Biochemist: The target is the phytocyanin domain of early nodulin-like protein 8 from Arabidopsis thaliana.

Target sequence: TLYKVGDLDAWGIPIDAKVYSKWPKSHSFKIGDSLLFLYPPSEDSLIQVTPSNFKSCNTKDPILYMNDGNSLFNLTQNGTLYFTSANPGHCTKYQKLLVSVGT

Starting binder: QLSKEELEALEEREIDQQKAIVKYKLKKELMKHPGEKPLSLEEAKKIVREMRKEAAGVMSDEELFEFLRSVAKNMPEKFRDALRKAVEIVEKEQ

The two are predicted to dock like this:
């Protein structure tokens, strides 16, 4: 299944701080699913980070970096994935998403 | 060489991205509103007219107004009434 992250709110600083904590709860993510992040490439980005960097909003040295505005991430392994934006201030304003695959 | 199905999927993703950019700009405009004060009707009308310009070539006026009504239902109360009224007013100006 292809999930458009955030449904009504494109990938960006959320208008409500809980958008990205609530959105994953409405879905069951499994291997073979994909996440689609849509945003203006001149205004935002997508990074995968470690759990500690997710908590601290340290956006240096990401596991993965994308800024094409149409970012597809395939879920290939069970486990927990941590996403945010590399753009300054975006993570601390709750543009951060935790996805649990296979649970 | 891409199949017909692969070309259609890429086109859908591009259309979806264009629509997401419109939504992104709407969110940014709403977040410029300071504090807990309700959004004024005049501010809401300006936002709706700006979004109509941004949506040109991406979605029809009908699609845009349906989207804005859906967004209004999910927004905090300080935005909801002003945005709903603004959509009605701008829609009737056509």
């Amino acid at each position: 299944t292809l999930y458009k992250v955030g449904d009504l709110d494109a990938w960006g600083i959320p208008i409500d701080a809980k958008v990205y904590s609530k959105w994953p709860k409405s879905h069951s993510f499994k291997i073979g699913d994909s996440l689609l992040f849509l945003y203006p490439p001149s205004e935002d980005s997508l990074i995968q980070v470690t759990p500690s960097n997710f908590k601290s909003c340290n956006t240096k040295d990401p596991i993965l970096y994308m800024n094409d505005g149409n970012s597809l991430f395939n879920l290939t392994q069970n486990g927990t994935l941590y996403f945010t934006s590399a753009n300054p201030g975006h993570c601390t304003k709750y543009q951060k998403l935790l996805v649990s695959v296979g649970t | 060489q891409l199949s017909k199905e692969e070309l259609e999927a890429l086109e859908e993703r591009e259309i979806d991205q264009q629509k997401a950019i419109v939504k992104y700009k709407l969110k940014k405009e709403l977040m410029k509103h300071p504090g807990e004060k309700p959004l004024s009707l005049e501010e809401a009308k300006k936002i709706v007219r700006e979004m109509r310009k941004e949506a040109a070539g991406v979605m029809s006026d009908e699609e845009l107004f349906e989207f804005l009504r859906s967004v209004a239902k999910n927004m905090p109360e300080k935005f909801r009434d002003a945005l709903r009224k603004a959509v009605e007013i701008v829609e009737k100006e056509q």

Structural biologist: Every structure and outcome here comes from computational prediction, with nothing measured at the bench.

Biochemist: What does V71→Q do in the binder's third helix?

Structural biologist: It is predicted to strengthen binding. Valine has no lasting contact with the target, whereas the longer, polar glutamine hydrogen-bonds to target D9 and rests against target I15. Nearby, binder E66 picks up target L8 and binder N74 reaches I15, so the gain may come from engaging this helix. This becomes the running best.

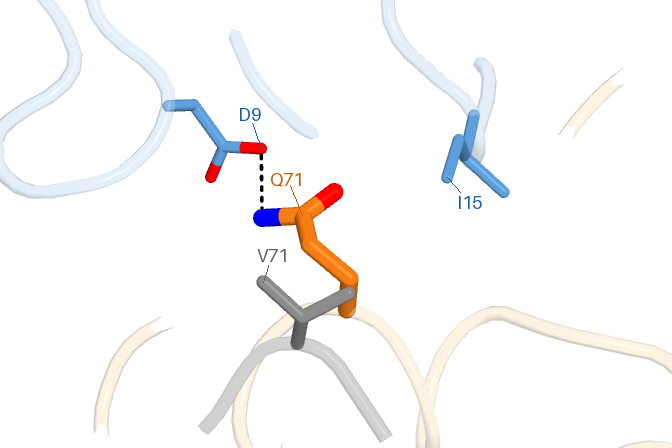
V71→Q is shown with target D9 and I15, with the old side chain gray, the new one orange and target residues blue. These views use one predicted model apiece and draw its polar contacts as dashes; the text counts only contacts that most of the models share.

Biochemist: And L64→N, in the same helix?

Structural biologist: Predicted binding weakens sharply, so the swap is dropped. Neither side chain holds on to the target, but binder R13 loses its contact with target L36 and its backbone hydrogen bonding with target N70. Leucine may support the binder's own fold in a way that polar asparagine cannot.

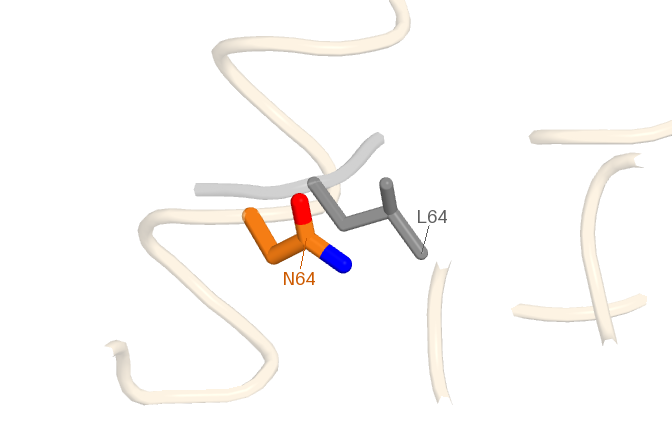
L64→N is shown, with no target residue near enough to draw.

Biochemist: What about K23→F in the first helix?

Structural biologist: Binding is predicted to stay about the same, and the running best keeps lysine. It only grazes target D7 and L8, while phenylalanine lies against L8 and D9. However, the contacts just gained by binder E66 and N74 disappear, as does the Q71 hydrogen bond, perhaps cancelling any benefit.

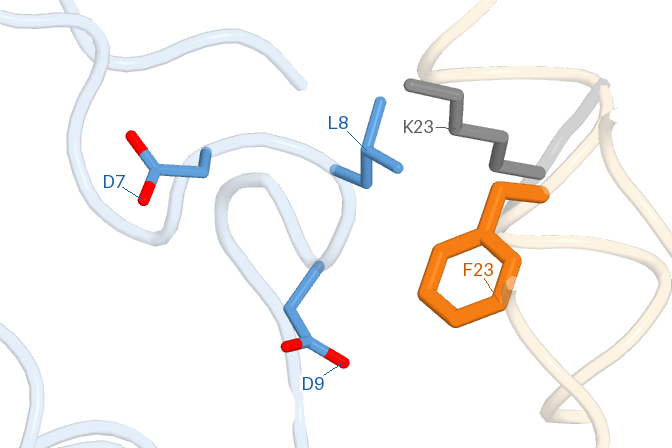
K23→F is shown beside target D7, L8 and D9.

Biochemist: How does a candidate with L26→H + S60→T + N74→K + E88→K fare?

Structural biologist: It is predicted to weaken binding greatly and is set aside. Of these binder positions, only N74 has steady contacts beforehand, with target I15 and D16. The new complex cannot be modelled reliably, so contacts offer no explanation and no single swap takes the blame.

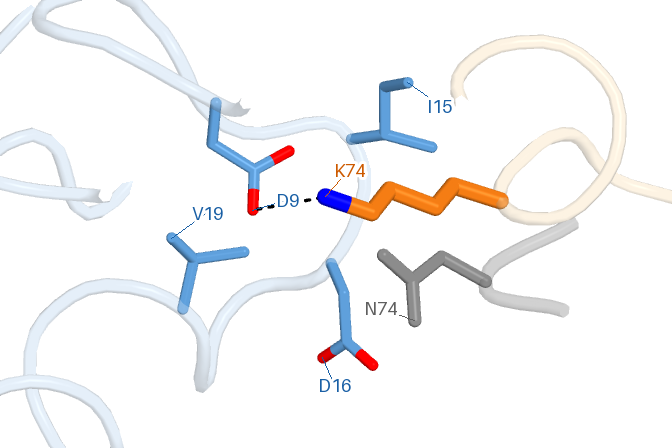
N74→K is shown with target D9, I15, D16 and V19.

Biochemist: What happens with S3→E + R13→G + Q71→L + E77→P?

Structural biologist: Modelled binding weakens, and none is kept. In the first helix, R13 lies against target L36 and N70 and hydrogen-bonds to N70, which glycine hardly reaches. Leucine at binder position 71 retains target I15 but cannot hydrogen-bond to D9. Positions 3 and 77 stay off the interface. The lost polar contacts are plausible causes, though the swaps are not separated.

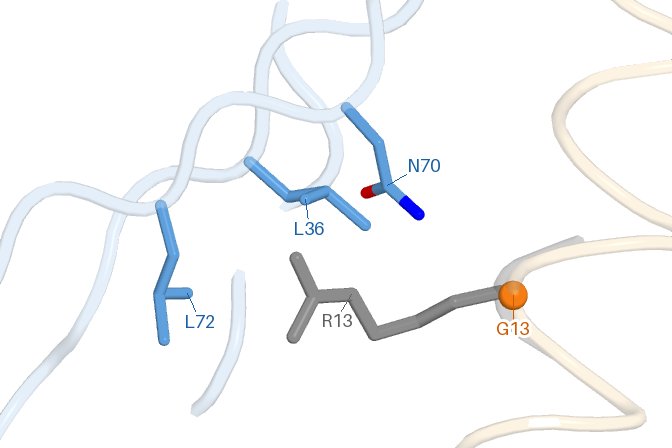
R13→G is shown with target L36, N70 and L72.

Biochemist: And D16→Q in the binder's first helix?

Structural biologist: That is predicted to weaken binding severely, so aspartate stays. Its salt bridge to target K4 becomes a hydrogen bond from neutral glutamine, and binder Q17 loses its hydrogen bond to target N70. This suggests that the negative charge opposite K4 matters, beyond simply being polar.

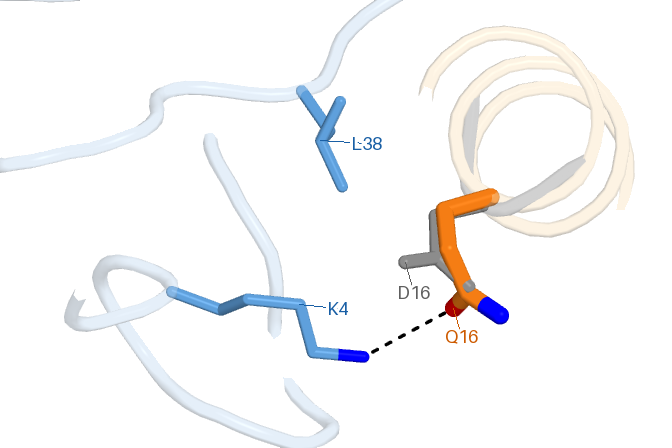
Binder D16→Q is shown with target K4 and L38.

Biochemist: What comes of R13→T + K23→N + Y24→I + N74→R?

Structural biologist: Expected binding is far weaker, and the running best stands. The candidate replaces the arginine that holds target N70, along with a tyrosine that contacts target G12 and P40 and hydrogen-bonds to D44 and the E43 backbone. Those losses could matter, but without a trustworthy placement of the binder the cause remains open.

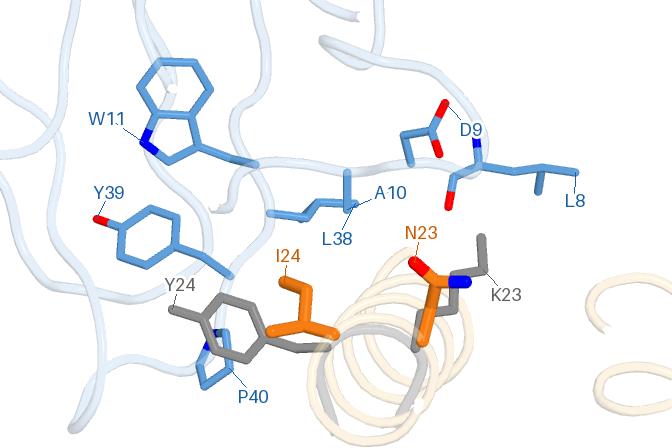
Y24→I and K23→N are shown near target L8, D9, A10, W11, L38, Y39 and P40.

Biochemist: How about V22→E + K23→R + R52→K + N74→K?

Structural biologist: Together they are predicted to strengthen binding, and all four enter the running best. Binder K74 keeps asparagine's contacts with target I15 and D16, reaches V19 and forms a salt bridge with D9. Lysine's long carbon chain and charged tip suit that mixed greasy and acidic patch. Binder R23 only brushes target L8, and positions 22 and 52 make no stable contact. K74 is the likeliest contributor, but this candidate does not isolate it.

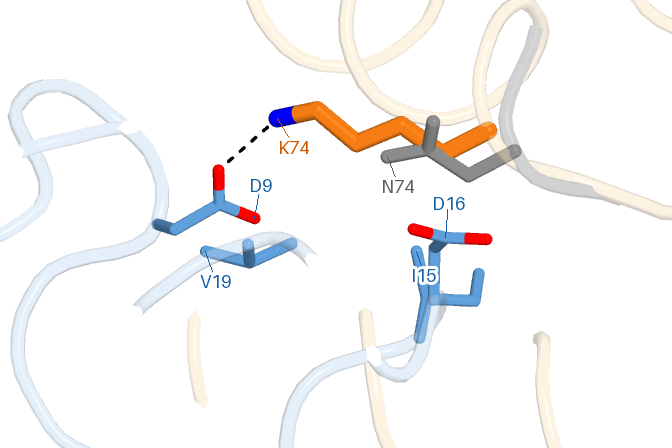
N74→K is shown among target D9, I15, D16 and V19.

Biochemist: What does E22→L do in the first helix?

Structural biologist: It weakens predicted binding, so glutamate remains. Neither residue engages the target, and elsewhere binder D16 and Y24 actually gain packing against target K4 and W11, respectively. The contacts do not explain this result.

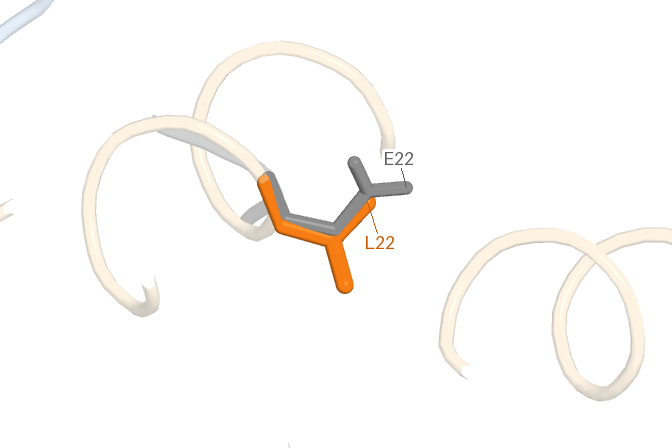
E22→L is shown, with no target residue within drawing range.

Biochemist: And K46→E + Q71→W + K74→Y + M75→L?

Structural biologist: A large weakening of binding is predicted, and the candidate is discarded. Binder W71 still hydrogen-bonds to target D9, positions 71, 74 and 75 all still meet target I15, and position 46 stays clear of the target. Tyrosine at 74, however, gives up the salt bridge to D9, and binder K27 loses I15. Lost charge and added bulk may both contribute, but no swap is singled out.

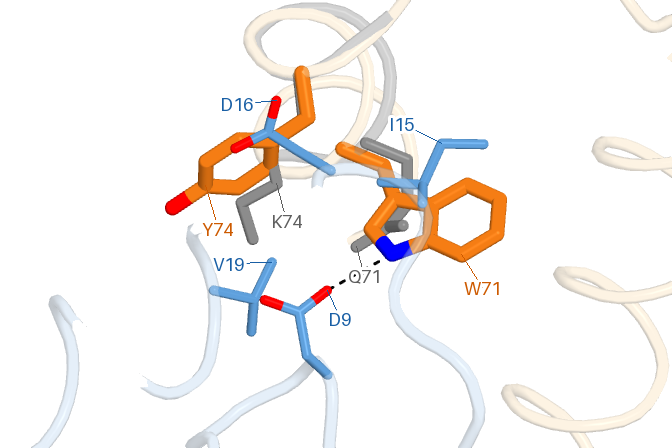
K74→Y and Q71→W are shown with target D9, I15, D16 and V19.

Biochemist: What about R23→I?

Structural biologist: Computed binding becomes much weaker, so arginine is retained. Both side chains merely skim target L8, leaving the contacts uninformative. Isoleucine branches close to the backbone and may fit this helix poorly. Hydrophobicity alone seems an unlikely cause, since phenylalanine is tolerated here in an earlier candidate.

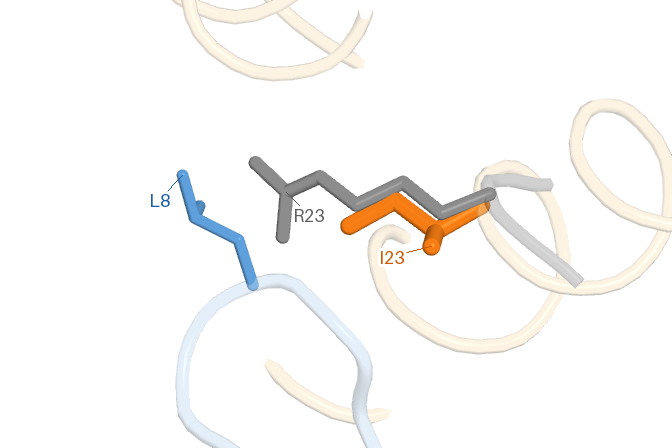
R23→I is shown beside target L8.

Biochemist: What is the effect of S70→M in the binder's third helix?

Structural biologist: Predicted binding is essentially unchanged, and serine stays. Methionine settles against target L8, which serine scarcely reaches, while binder Q17 loses its packing against target G69. More greasy contact with L8 brings no evident net gain.

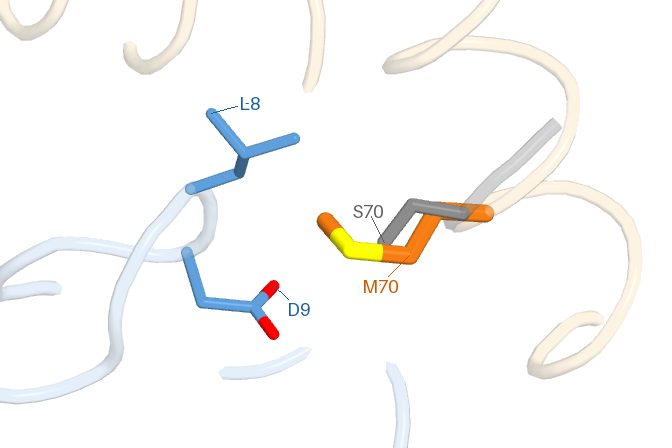
S70→M is shown with target L8 and D9.

Biochemist: Back in the first helix, how does Y24→H fare?

Structural biologist: It is predicted to weaken binding and is not kept. Tyrosine touches target G12, P40 and D44 and hydrogen-bonds to D44. Histidine keeps P40 and bonds to E43 instead. The smaller polar ring seems to give up surface without enough compensation.

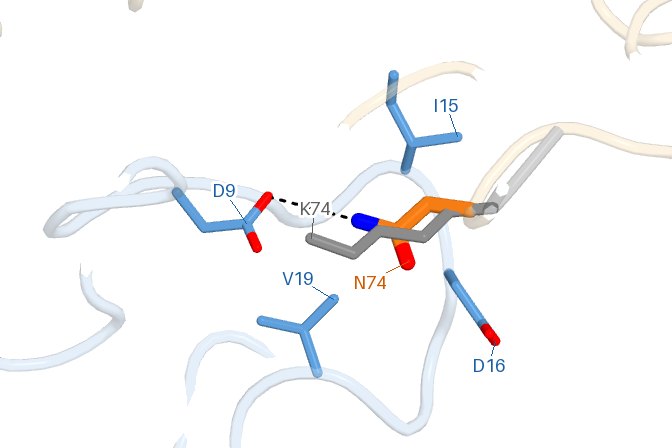
K74→N, a separate swap, is shown with target D9, I15, D16 and V19.

Biochemist: And K74→N on its own?

Structural biologist: That reversal weakens modelled binding, so lysine stays. Asparagine still meets target I15 and D16, but loses V19 and has a hydrogen bond to D9 in place of the salt bridge. This isolates a benefit from K74, which could reflect its charge, its reach or both.

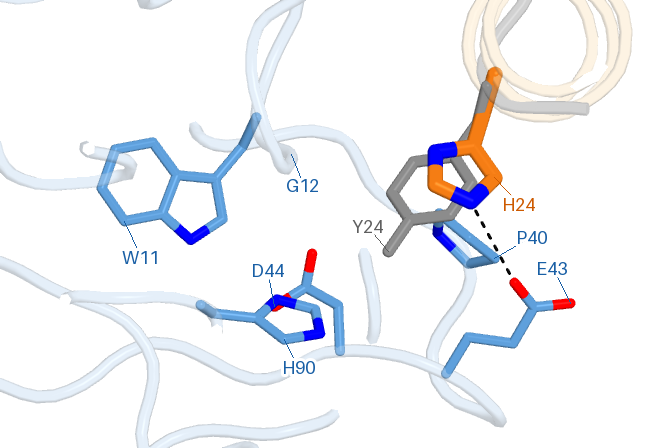
Y24→H, a separate swap, is shown with target W11, G12, P40, E43, D44 and H90.

Biochemist: What does Y24→L do?

Structural biologist: It is predicted to strengthen binding slightly and joins the running best. Leucine trades tyrosine's contacts, including the hydrogen bond to target D44, for nonpolar contact with target A10 and W11. Binder I21 gains target Y39 and binder R23 settles on L8, although K74 loses target D16. A snug hydrophobic fit can apparently stand in for the polar bond.

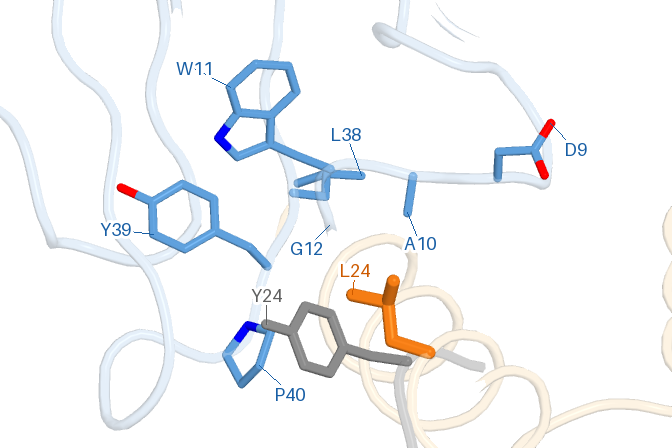
Y24→L is shown with target D9, A10, W11, G12, L38, Y39 and P40.

Biochemist: And D16→F + L24→M + K27→W + M75→L?

Structural biologist: Binding is expected to weaken greatly, so none carries forward. The swaps remove the binder's charge opposite target K4 and the lysine that bonds to the backbone of target I13, and alter residues facing A10, W11 and I15. The modelled arrangement is too uncertain to show new contacts or apportion the loss.

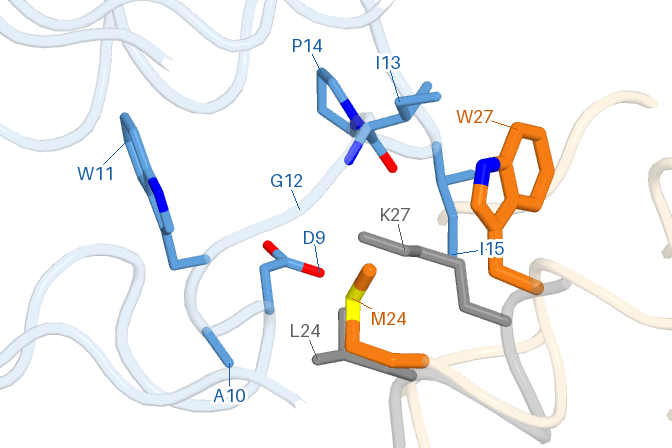
L24→M and K27→W are shown along target residues D9 through I15.

Biochemist: What about E66→W in the third helix?

Structural biologist: Predicted binding weakens steeply, and glutamate stays. Both residues lean on target L8, but with tryptophan, binder R13 loses its packing against target L36 and N70 and a backbone hydrogen bond to N70. The bulky ring may shift the binder at the expense of that anchor.

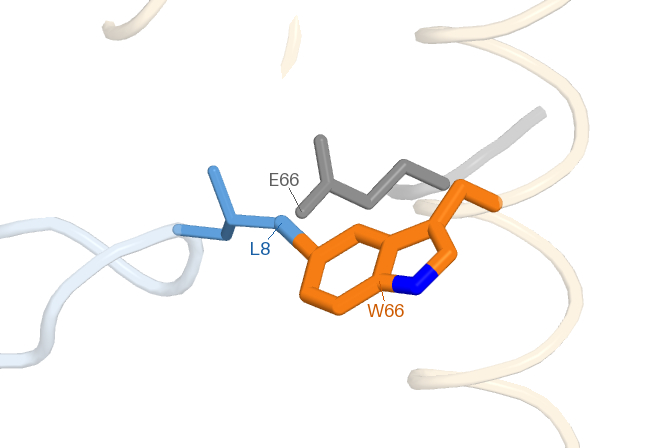
E66→W is shown beside target L8.

Biochemist: How does S70→E + Q71→Y + K74→N + M75→F turn out?

Structural biologist: This candidate is predicted to weaken binding by a wide margin and is dropped. Binder E70 meets target L8, but positions 71 and 74 lose their polar links to target D9, and F75, in the following loop, leaves I15. Backbone hydrogen bonding between binder R13 and target N70 also goes. K74→N is unfavorable alone, though its share here is unknown.

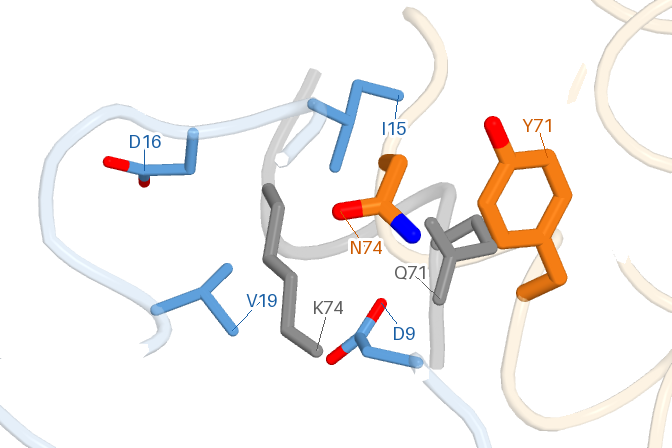
K74→N and Q71→Y are shown with target D9, I15, D16 and V19.

Biochemist: And K74→M?

Structural biologist: Modelled binding holds about level, so the running best keeps lysine. Methionine loses the salt bridge to target D9 but keeps I15 and adds target D16 and V19. Extra packing may offset the lost charge, suggesting that a long, flexible chain counts here.

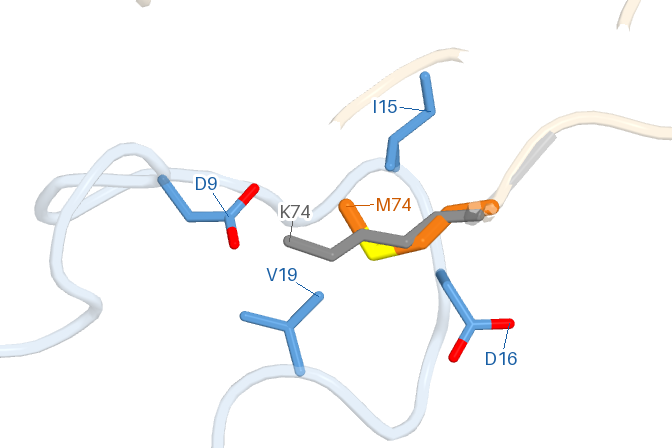
K74→M is shown with target D9, I15, D16 and V19.

Biochemist: Which design is best overall?

Structural biologist: The one carrying V22→E + K23→R + Y24→L + R52→K + V71→Q + N74→K. It is predicted to bind far more strongly than the start, with a confidently modelled interface.

Final binder: QLSKEELEALEEREIDQQKAIERLKLKKELMKHPGEKPLSLEEAKKIVREMKKEAAGVMSDEELFEFLRSQAKKMPEKFRDALRKAVEIVEKEQ

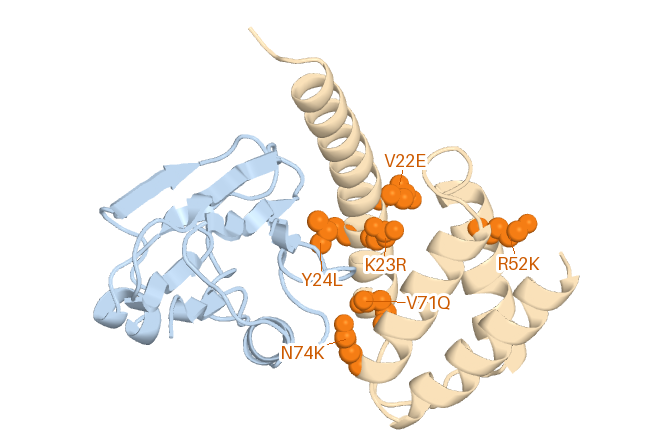
The whole final complex is shown with the target pale blue, the binder pale orange and side chains that differ from the start as orange spheres.

Biochemist: So what does this target want from a binder?

Structural biologist: The predictions favor a first helix with polar anchors: R13 and Q17 hydrogen-bonding around target G69 and N70, an acidic D16 opposite target K4, K27 at the backbone of target I13, and K28 opposite target E43. Between them, nonpolar A20, I21 and L24 cover target L38, Y39, P40, A10 and W11.

On the third helix, they favor glutamine at 71 to bond with target D9, and a long, flexible lysine or methionine at 74. Both positions join binder M31 and M75 around target I15, while binder E66 and F67 meet target L8.

They disfavor neutralizing binder D16, shortening K74 to asparagine, histidine at 24, tryptophan at 66, and the combinations that replace R13 or crowd aromatic rings around target I15. Positions with little or no contact also need care, since leucine at 22, isoleucine at 23 and asparagine at 64 each weaken predicted binding.